# Designing a minibinder against the 2Fe-2S ferredoxin of *Rickettsia bellii*

## The starting design and how it sits

The target is the 2Fe-2S ferredoxin of *Rickettsia bellii*, a member of a family of small electron-carrying proteins built around an iron-sulfur cluster. The sequence used here may be one domain of it.

Target sequence: MSKTIKVTFVINNGEEKIIEAPLGLSILEVAHSNSIDLEGACEGSLACATCHVILEEEFYNKLEKPKEEEEDMLDLAFGLTDTSRLGCQIILTEKLDGIKVRLPSATRNIK

The binder is an 83-residue minibinder made of helices.

Starting design: SQSRFIALMLELRYLLKHMTSLEDFERAVNTIIYIIREFPQHLNVSALVVNKLKQIAEEKGDAEYRRLLDRAIDVFLEVEARQ

Backbone model:
């Protein structure tokens, strides 16, 4: 039986998009399958930080600690917060039902 | 092409993590310049790398680091203007 959980994406303009998503997909995969504008240029290979999302603390604390490679790439992210993760590394499980992820604002600060 | 982009980005991740010298910084600059020119569809990724190189150059406070950084910024802005 395919089981789904509720995932909410908060877009840059504050709009919320609520998706019923199958377990086992990553947040990045869910975003791409549902036309959510989360970039993910390296397609989950931990070679970029463009799938950066911001979580509520409750759900952040339910995740496994990021791998060193994820931490290294997060260091590049624009708008990094204490609850930031890479969306390709967040795999949906039952305990994440109701997870809300915020897409950061535009990735720009070259000046 | 996508696999080449990923390979170059993984090389950059290694360089940025283990950077200790001006030579390392120049290699990172040369690599990101190549990525900017060859993969303009990924300019958002390139922007993040250039921002990190800027942080490093500011920490060093060294004219040679700044000169190399300026090369990367100039290429980025040139390619961005063409998009």
């Amino acid at each position: 039986m395919s089981k789904t959980i509720k995932v909410t994406f908060v877009i840059n303009n504050g709009e919320e998009k609520i998706i019923e998503a199958p377990l086992g997909l990553s947040i990045l995969e869910v975003a791409h399958s549902n036309s959510i504008d989360l970039e993910g240029a390296c397609e989950g290979s931990l070679a970029c930080a463009t799938c950066h999302v911001i979580l509520e603390e409750e759900f952040y604390n339910k995740l496994e600690k990021p791998k060193e490679e994820e931490e290294d790439m997060l260091d590049l992210a624009f708008g990094l917060t204490d609850t930031s993760r890479l969306g390709c590394q967040i795999i949906l499980t039952e305990k994440l039902d109701g997870i809300k992820v915020r897409l950061p604002s535009a990735t720009r600060n070259i000046k | 092409s996508q696999s080449r982009f990923i390979a170059l980005m993984l090389e950059l991740r290694y360089l940025l993590k283990h950077m200790t010298s001006l030579e390392d910084f120049e290699r990172a600059v040369n690599t990101i310049i190549y990525i900017i020119r060859e993969f303009p569809q990924h300019l958002n990724v390139s922007a993040l790398v250039v921002n990190k190189l800027k942080q490093i150059a500011e920490e060093k406070g060294d004219a040679e680091y700044r000169r190399l950084l300026d090369r990367a910024i100039d290429v980025f802005l040139e390619v961005e203007a063409r998009q």

Three of the binder's helices meet the target. Helix 1 lies along a loop running from A41 to A47 and reaches a short acidic helix beyond it. Near its start, Q2 hydrogen-bonds to the backbone of A41, while I6, M9 and L10 pack on C42, S45 and A47. Further along, R13 hydrogen-bonds to the backbone of L46 and lies against E69, D72 and M73, and K17 forms salt bridges with E68 and D72.

Helix 3 covers the middle of the site. V45 packs on C48, L48 on A49, and A47 and V50 on I110, while K52 pairs with D75 and rests on L76. Helix 4 closes the far edge, where I73 and F76 pack on I110 and E80 forms a salt bridge with R108.

Each design below changes one or two residues of the incumbent, the best design so far. A replacement stays only if the new design is predicted to be better. All of these structures and effects are computed, and no experiment has yet checked them.

## Helix 3 over D75 and A49

The first design carries K52L, on helix 3. It is predicted to be severely damaging, so the incumbent stands. In the incumbent, K52 forms a salt bridge with the target's D75 and packs on L76. With leucine there, the model finds no reliable placement for the binder, so there are no new contacts to compare. The likely reason is charge: leucine can still offer a greasy surface, but it cannot pair with an acid.

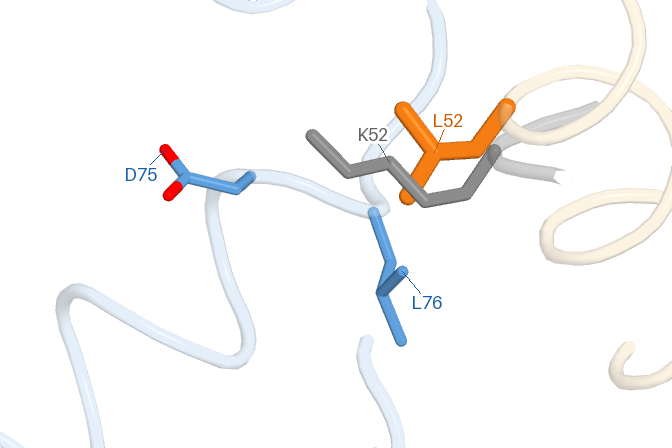
K52L on helix 3 near the target's D75 and L76, with the old side chain in gray, the new one in orange and the target's residues in blue. Each close-up shows one of several predicted models, with close polar atoms joined by dashes; only those that persist from model to model count as bonds in the text.

The next design tests L48K, one turn earlier on the same helix. This replacement, too, is predicted to be severely damaging and is dropped. L48 packs on the target's A49; K48 only grazes A49, T50 and L76. Elsewhere, I6, N44 and V45 lose packing on S45, E39 and C48, although K17 gains contact with E68 and N51 a hydrogen bond to the backbone of N109. Lysine seems to give up leucine's packing without finding a polar partner in exchange.

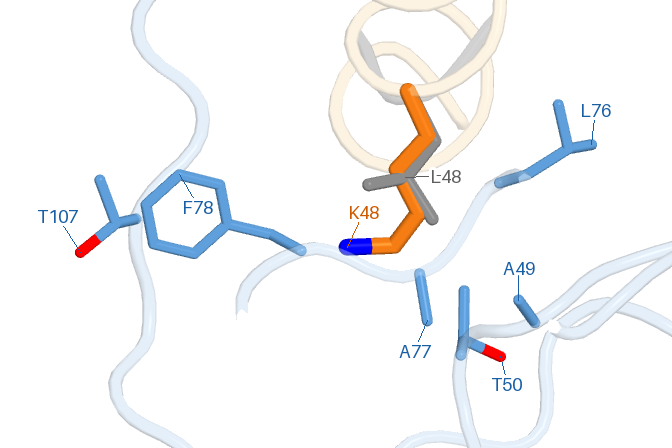
L48K on helix 3, shown with the target's A49, T50, L76, A77, F78 and T107.

## Helix 1 away from the contact face

L8R places a long, charged side chain on helix 1. The change is predicted to be tolerated, with no real difference from the incumbent, which is kept. Neither L8 nor R8 makes a steady contact with the target, and the only shift is that the binder's A47 now packs on R108. A position that does not touch the target plausibly has little direct say in binding.

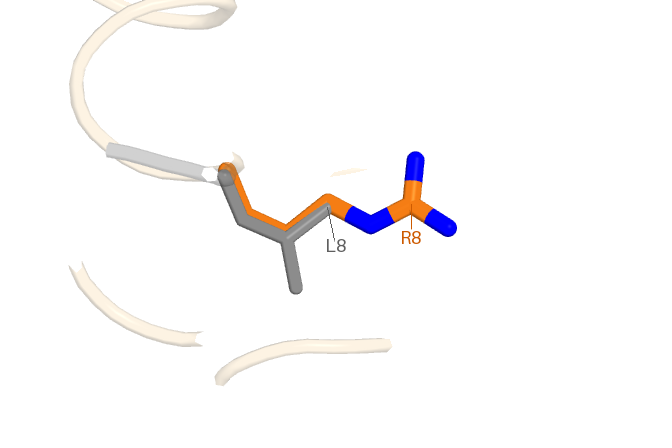
L8R on helix 1, where no target residue is close enough to be drawn.

## Helix 3 from A49 to D75

Q55R lies on helix 3, just beyond K52. It is predicted to be advantageous, and R55 joins the incumbent. Q55 has no steady contact with the target, whereas R55 hydrogen-bonds to the backbone of D75, and K17 also comes to pack on E68. Arginine's greater length and positive charge probably suit this acidic stretch of the target.

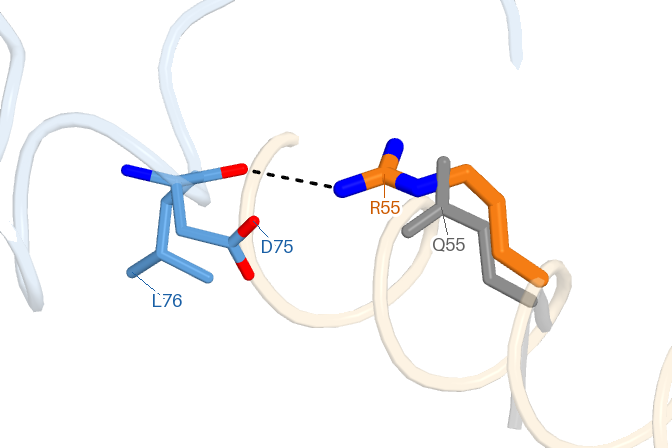
Q55R on helix 3, drawn with the target's D75 and L76.

L48F returns to the position facing A49, now with an aromatic ring. The model expects it to be damaging, and L48 is retained. In the current incumbent L48 packs on A49 and T107. F48 keeps A49, loses T107, and adds T50, L76 and F78. That is more contact rather than less, so the contacts do not explain the result.

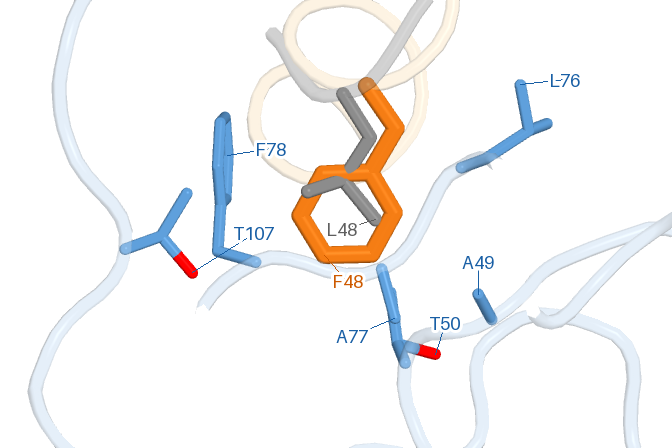
L48F on helix 3, with the target's A49, T50, L76, A77, F78 and T107 around it.

R55M swaps the arginine at position 55 for an uncharged side chain of moderate length. It is predicted to be damaging, and R55 stays. The hydrogen bond to the backbone of D75 disappears and M55 finds no steady contact of its own. K17 also loses its packing on E68, while A47 gains some on R108. Methionine has no charge to offer the acidic surface, which probably accounts for at least part of the loss.

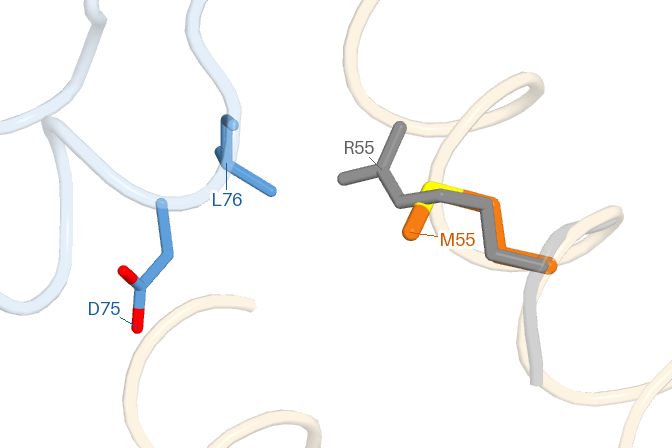
R55M on helix 3, next to the target's D75 and L76.

L48I keeps position 48 greasy but changes the shape of the side chain. This is another replacement predicted to be damaging, and the incumbent is unchanged. I48 packs on L76 but gives up both A49 and T107. L16 gains contact with L76, and K17 loses its packing on E68. The lost packing on A49 and T107 is a plausible cause, since isoleucine is no less hydrophobic than leucine in any way that would obviously matter here.

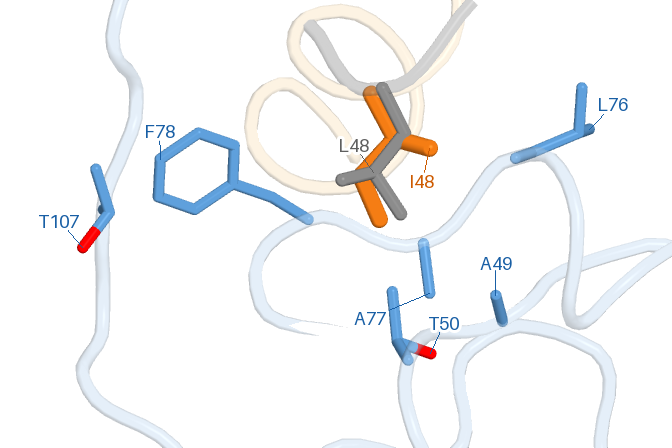
L48I on helix 3, with the target's A49, T50, L76, A77, F78 and T107.

## Helices 3 and 4 around I110

Two replacements come together here: K54E + F76L, the first on helix 3 and the second on helix 4. The pair is predicted to be damaging, and neither is kept. K54 hydrogen-bonds to the backbone of the target's I110, while E54 scarcely reaches that residue. L76 still packs on I110, as F76 does, and A47 gains packing on R108. The lost hydrogen bond is the clearest change and may matter, but the two replacements were never separated, so the blame cannot be assigned.

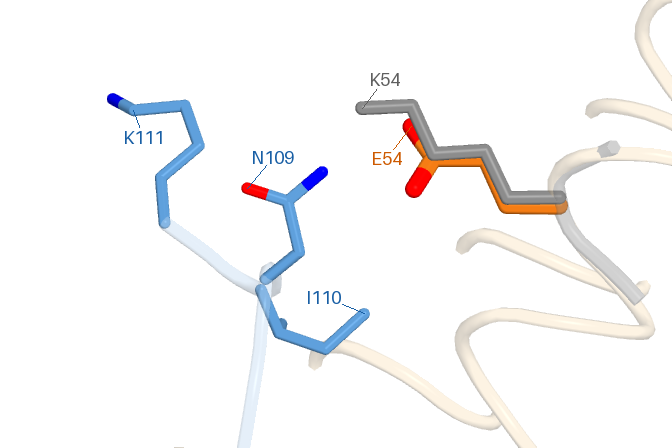
K54E on helix 3, shown with the target's N109, I110 and K111.

## Helix 3 beside C48

V45A trims a side chain that packs on the target's C48. It is predicted to be advantageous, and A45 enters the incumbent beside R55. Alanine itself makes only slight contact with A41, C48 and T50. Around it, Q2 gains a hydrogen bond to E43, A47 packs on R108 and L48 packs on L76, while I6 loses S45 and R13 loses D72. A smaller side chain may let the neighboring residues settle better, which would repay the contact given up at this position.

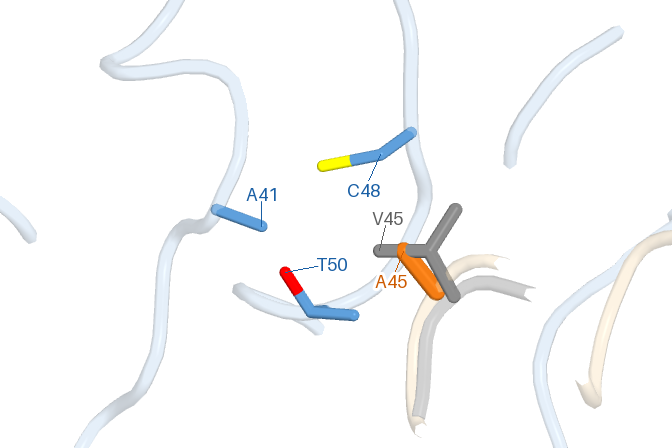
V45A on helix 3, with the target's A41, C48 and T50.

## Helix 1 from the acidic helix to E43

K17Q removes a positive charge from the part of helix 1 that faces the target's acidic helix. The prediction is that this is damaging, so K17 remains. Its salt bridges with E68 and D72 give way to a single hydrogen bond from Q17 to D72, and R13 loses its packing on E69. Glutamine is polar but neutral, so it probably makes a weaker match for two acids.

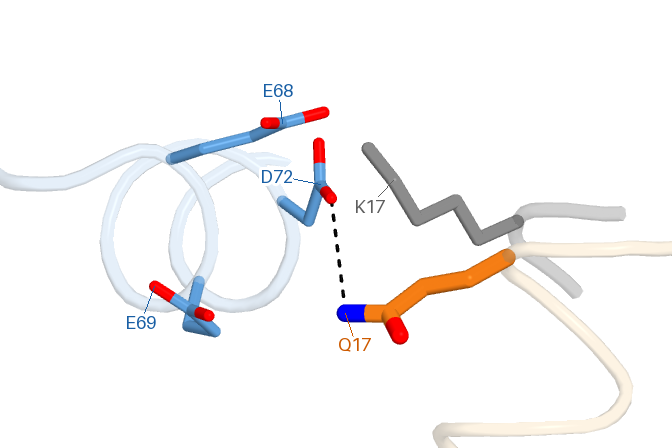
K17Q on helix 1, facing the target's E68, E69 and D72.

Q2F puts an aromatic ring near the start of helix 1. It is predicted to be tolerated, about level with the incumbent, which does not change. Q2 hydrogen-bonds to E43 and to the backbone of A41, and packs on E43. F2 loses both hydrogen bonds but packs on C42 and E43, and I6 gains contact with A47. The added packing may roughly offset the lost polar contacts.

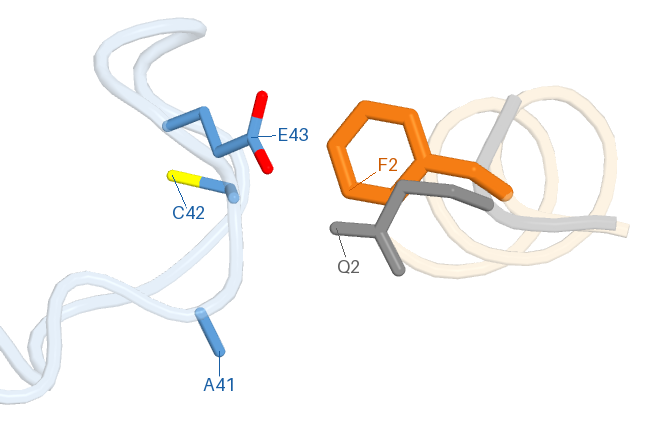
Q2F on helix 1, near the target's A41, C42 and E43.

## Helix 3 over A49, with a change on helix 2

E23D + L48E joins a small change on helix 2 to a glutamate at position 48. The pair is predicted to be advantageous, and both D23 and E48 are carried forward. Neither E23 nor D23 has a steady contact with the target. E48, however, packs on A49, L76 and F78 and hydrogen-bonds to the backbone of A49 and T50. R13 gains packing on L46, and A47 and N51 gain it on F78; R13 loses E69, K17 loses packing on D72, and N51 loses its hydrogen bond to the backbone of N109. The new hydrogen bonds make E48 the likelier source of the gain, but neither replacement was tried alone.

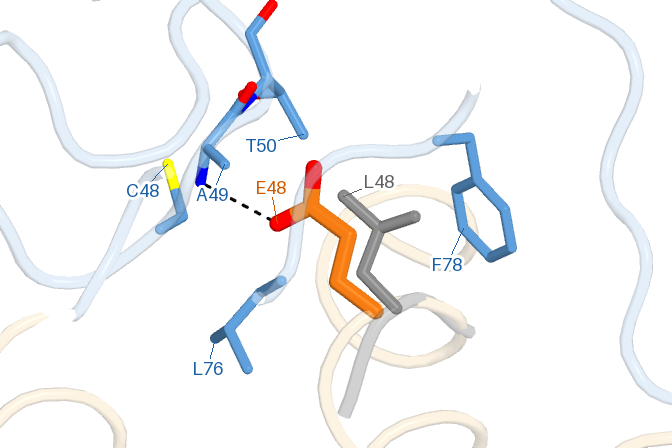
L48E on helix 3, with the target's C48, A49, T50, L76 and F78.

## Helix 1 along the A41 to A47 loop

L10N exchanges a greasy side chain for a shorter polar one where helix 1 meets A47. It is predicted to be damaging, and L10 is kept. L10 packs on A47, while N10 makes only passing contact with S45 and A47. Asparagine probably offers too little hydrophobic surface for this spot.

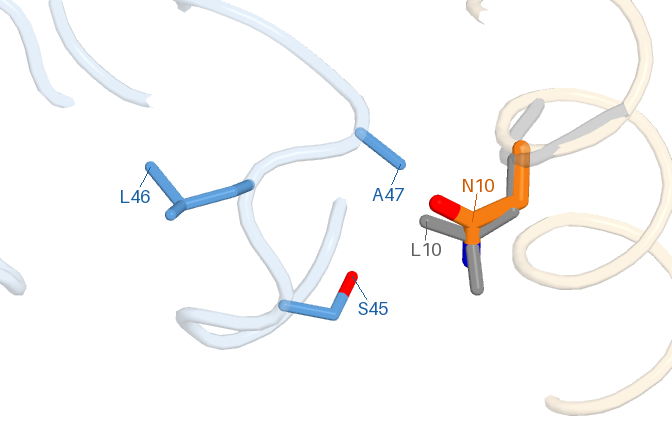
L10N on helix 1, beside the target's S45, L46 and A47.

Q2N shortens the side chain at position 2 but keeps its chemistry. The design is predicted to be on a par with the incumbent, so the change is tolerated but not adopted. N2 keeps the hydrogen bonds to E43 and to the backbone of A41, and loses only the packing on E43. Keeping the same polar contacts is a reasonable explanation for so little change.

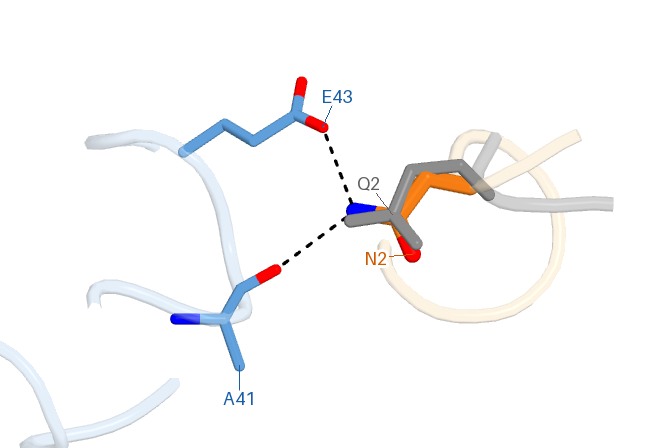
Q2N on helix 1, with the target's A41 and E43.

R13E reverses a charge in the middle of helix 1. It is predicted to be severely damaging, and R13 stays. The hydrogen bond to the backbone of L46 and the packing on L46 are lost, though contact with M73 survives and N51 gains packing on N109. E13 also brings a negative charge close to D72, which is negative too, and repulsion between them is a likely part of the cost.

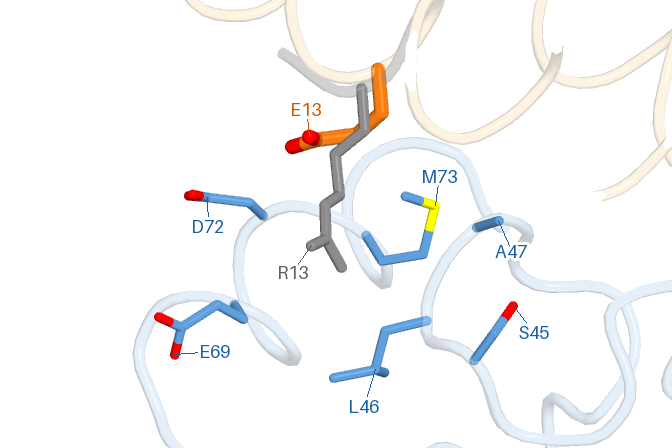
R13E on helix 1, with the target's S45, L46, A47, E69, D72 and M73.

## Helix 4 on I110

I73M trades a branched greasy side chain for a longer, more flexible one. It is predicted to be tolerated, with the incumbent retained at much the same level. M73 still packs on I110 and adds K111, while K54 loses its hydrogen bond to the backbone of K111. Both side chains are hydrophobic, which probably explains why either can cover I110.

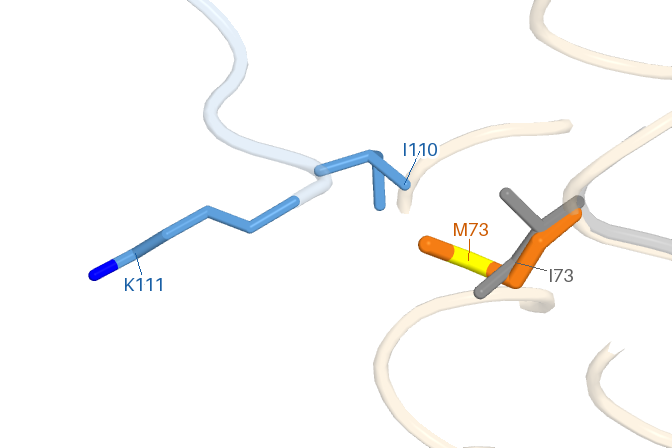
I73M on helix 4, against the target's I110 and K111.

## Helix 3 between C48 and I110

A45V restores the bulkier side chain at position 45, now in the presence of E48 and D23. It is predicted to be severely damaging, and A45 stays. V45 regains its packing on C48, and R13 gains E69. In return, R13 loses L46, N44 loses its hydrogen bond to R108, and A47 loses F78. As with V45A, size is the likely issue: the extra bulk earns a contact of its own while its neighbors lose theirs.

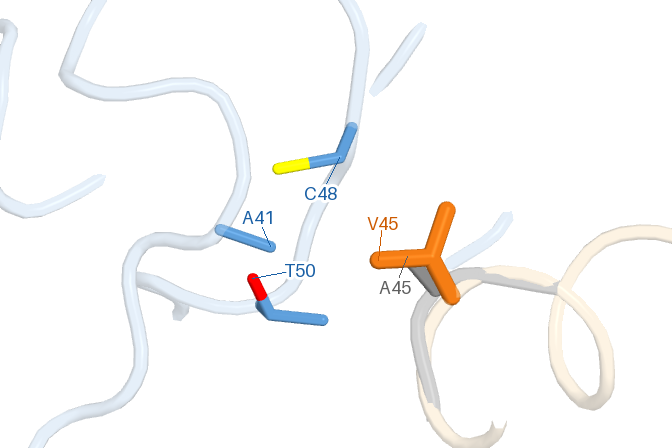
A45V on helix 3, with the target's A41, C48 and T50.

A47L enlarges the residue that packs on the target's F78, R108 and I110. It is predicted to be tolerated, no better and no worse overall, so A47 remains. L47 holds R108 and I110 but loses F78. N44 trades its hydrogen bond to R108 for one to T107, where it also packs, and N51 gains a hydrogen bond to the backbone of R108. R13 and E48 lose packing on L46 and L76. These gains and losses may simply balance.

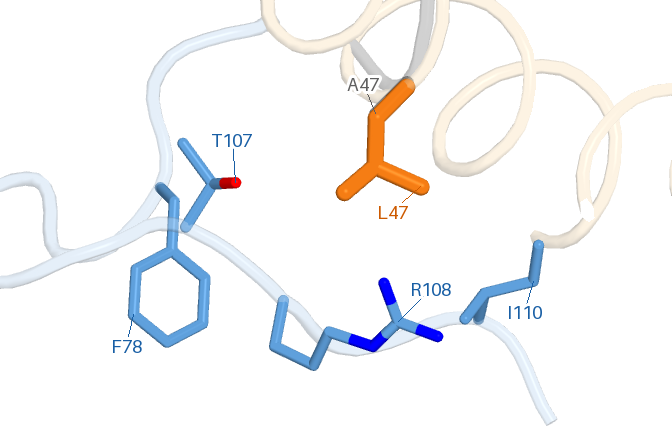
A47L on helix 3, with the target's F78, T107, R108 and I110.

## The finished design

The last incumbent is the best design overall. It differs from the start by Q55R, V45A, E23D and L48E, and together these are predicted to give a large improvement.

Final design: SQSRFIALMLELRYLLKHMTSLDDFERAVNTIIYIIREFPQHLNASAEVVNKLKRIAEEKGDAEYRRLLDRAIDVFLEVEARQ

In the final model, R55 adds a salt bridge with D75 to its hydrogen bond, and F5 and H42 both pack on the target's A41.

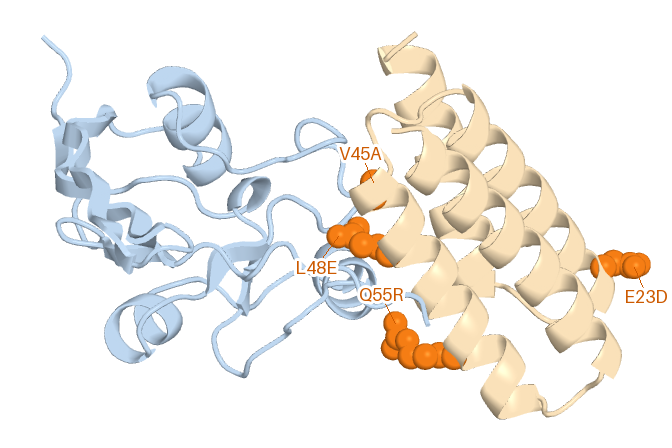
The whole final complex, with the target in pale blue, the binder in pale orange and the side chains that differ from the start as orange spheres.

## What this target wants from a binder

The predictions favor positive charge opposite the target's acidic residues, E68, E69, D72 and D75. Lysine at 17 and 52 and arginine at 13 and 55 all do better than the alternatives tried. Neutral side chains cost something at 17, 52 and 55, and a negative one at 13 costs a great deal.

Along the loop from A41 to A47, the predictions favor a hydrophobic side chain at 10. Position 2 is more forgiving and accepts glutamine, asparagine or phenylalanine.

Beside C48, small is better: alanine beats valine at 45 in both backgrounds tested. At 48, over A49, lysine, phenylalanine and isoleucine all fall short of leucine. Glutamate looks promising because it can both pack and hydrogen-bond to the backbone, but its gain arrived together with E23D and remains shared.

Around I110, hydrophobic cover is the common thread. Position 73 accepts isoleucine or methionine, and 47 accepts alanine or leucine. Changing K54 and F76 together is best avoided, though which of the two matters more is unknown.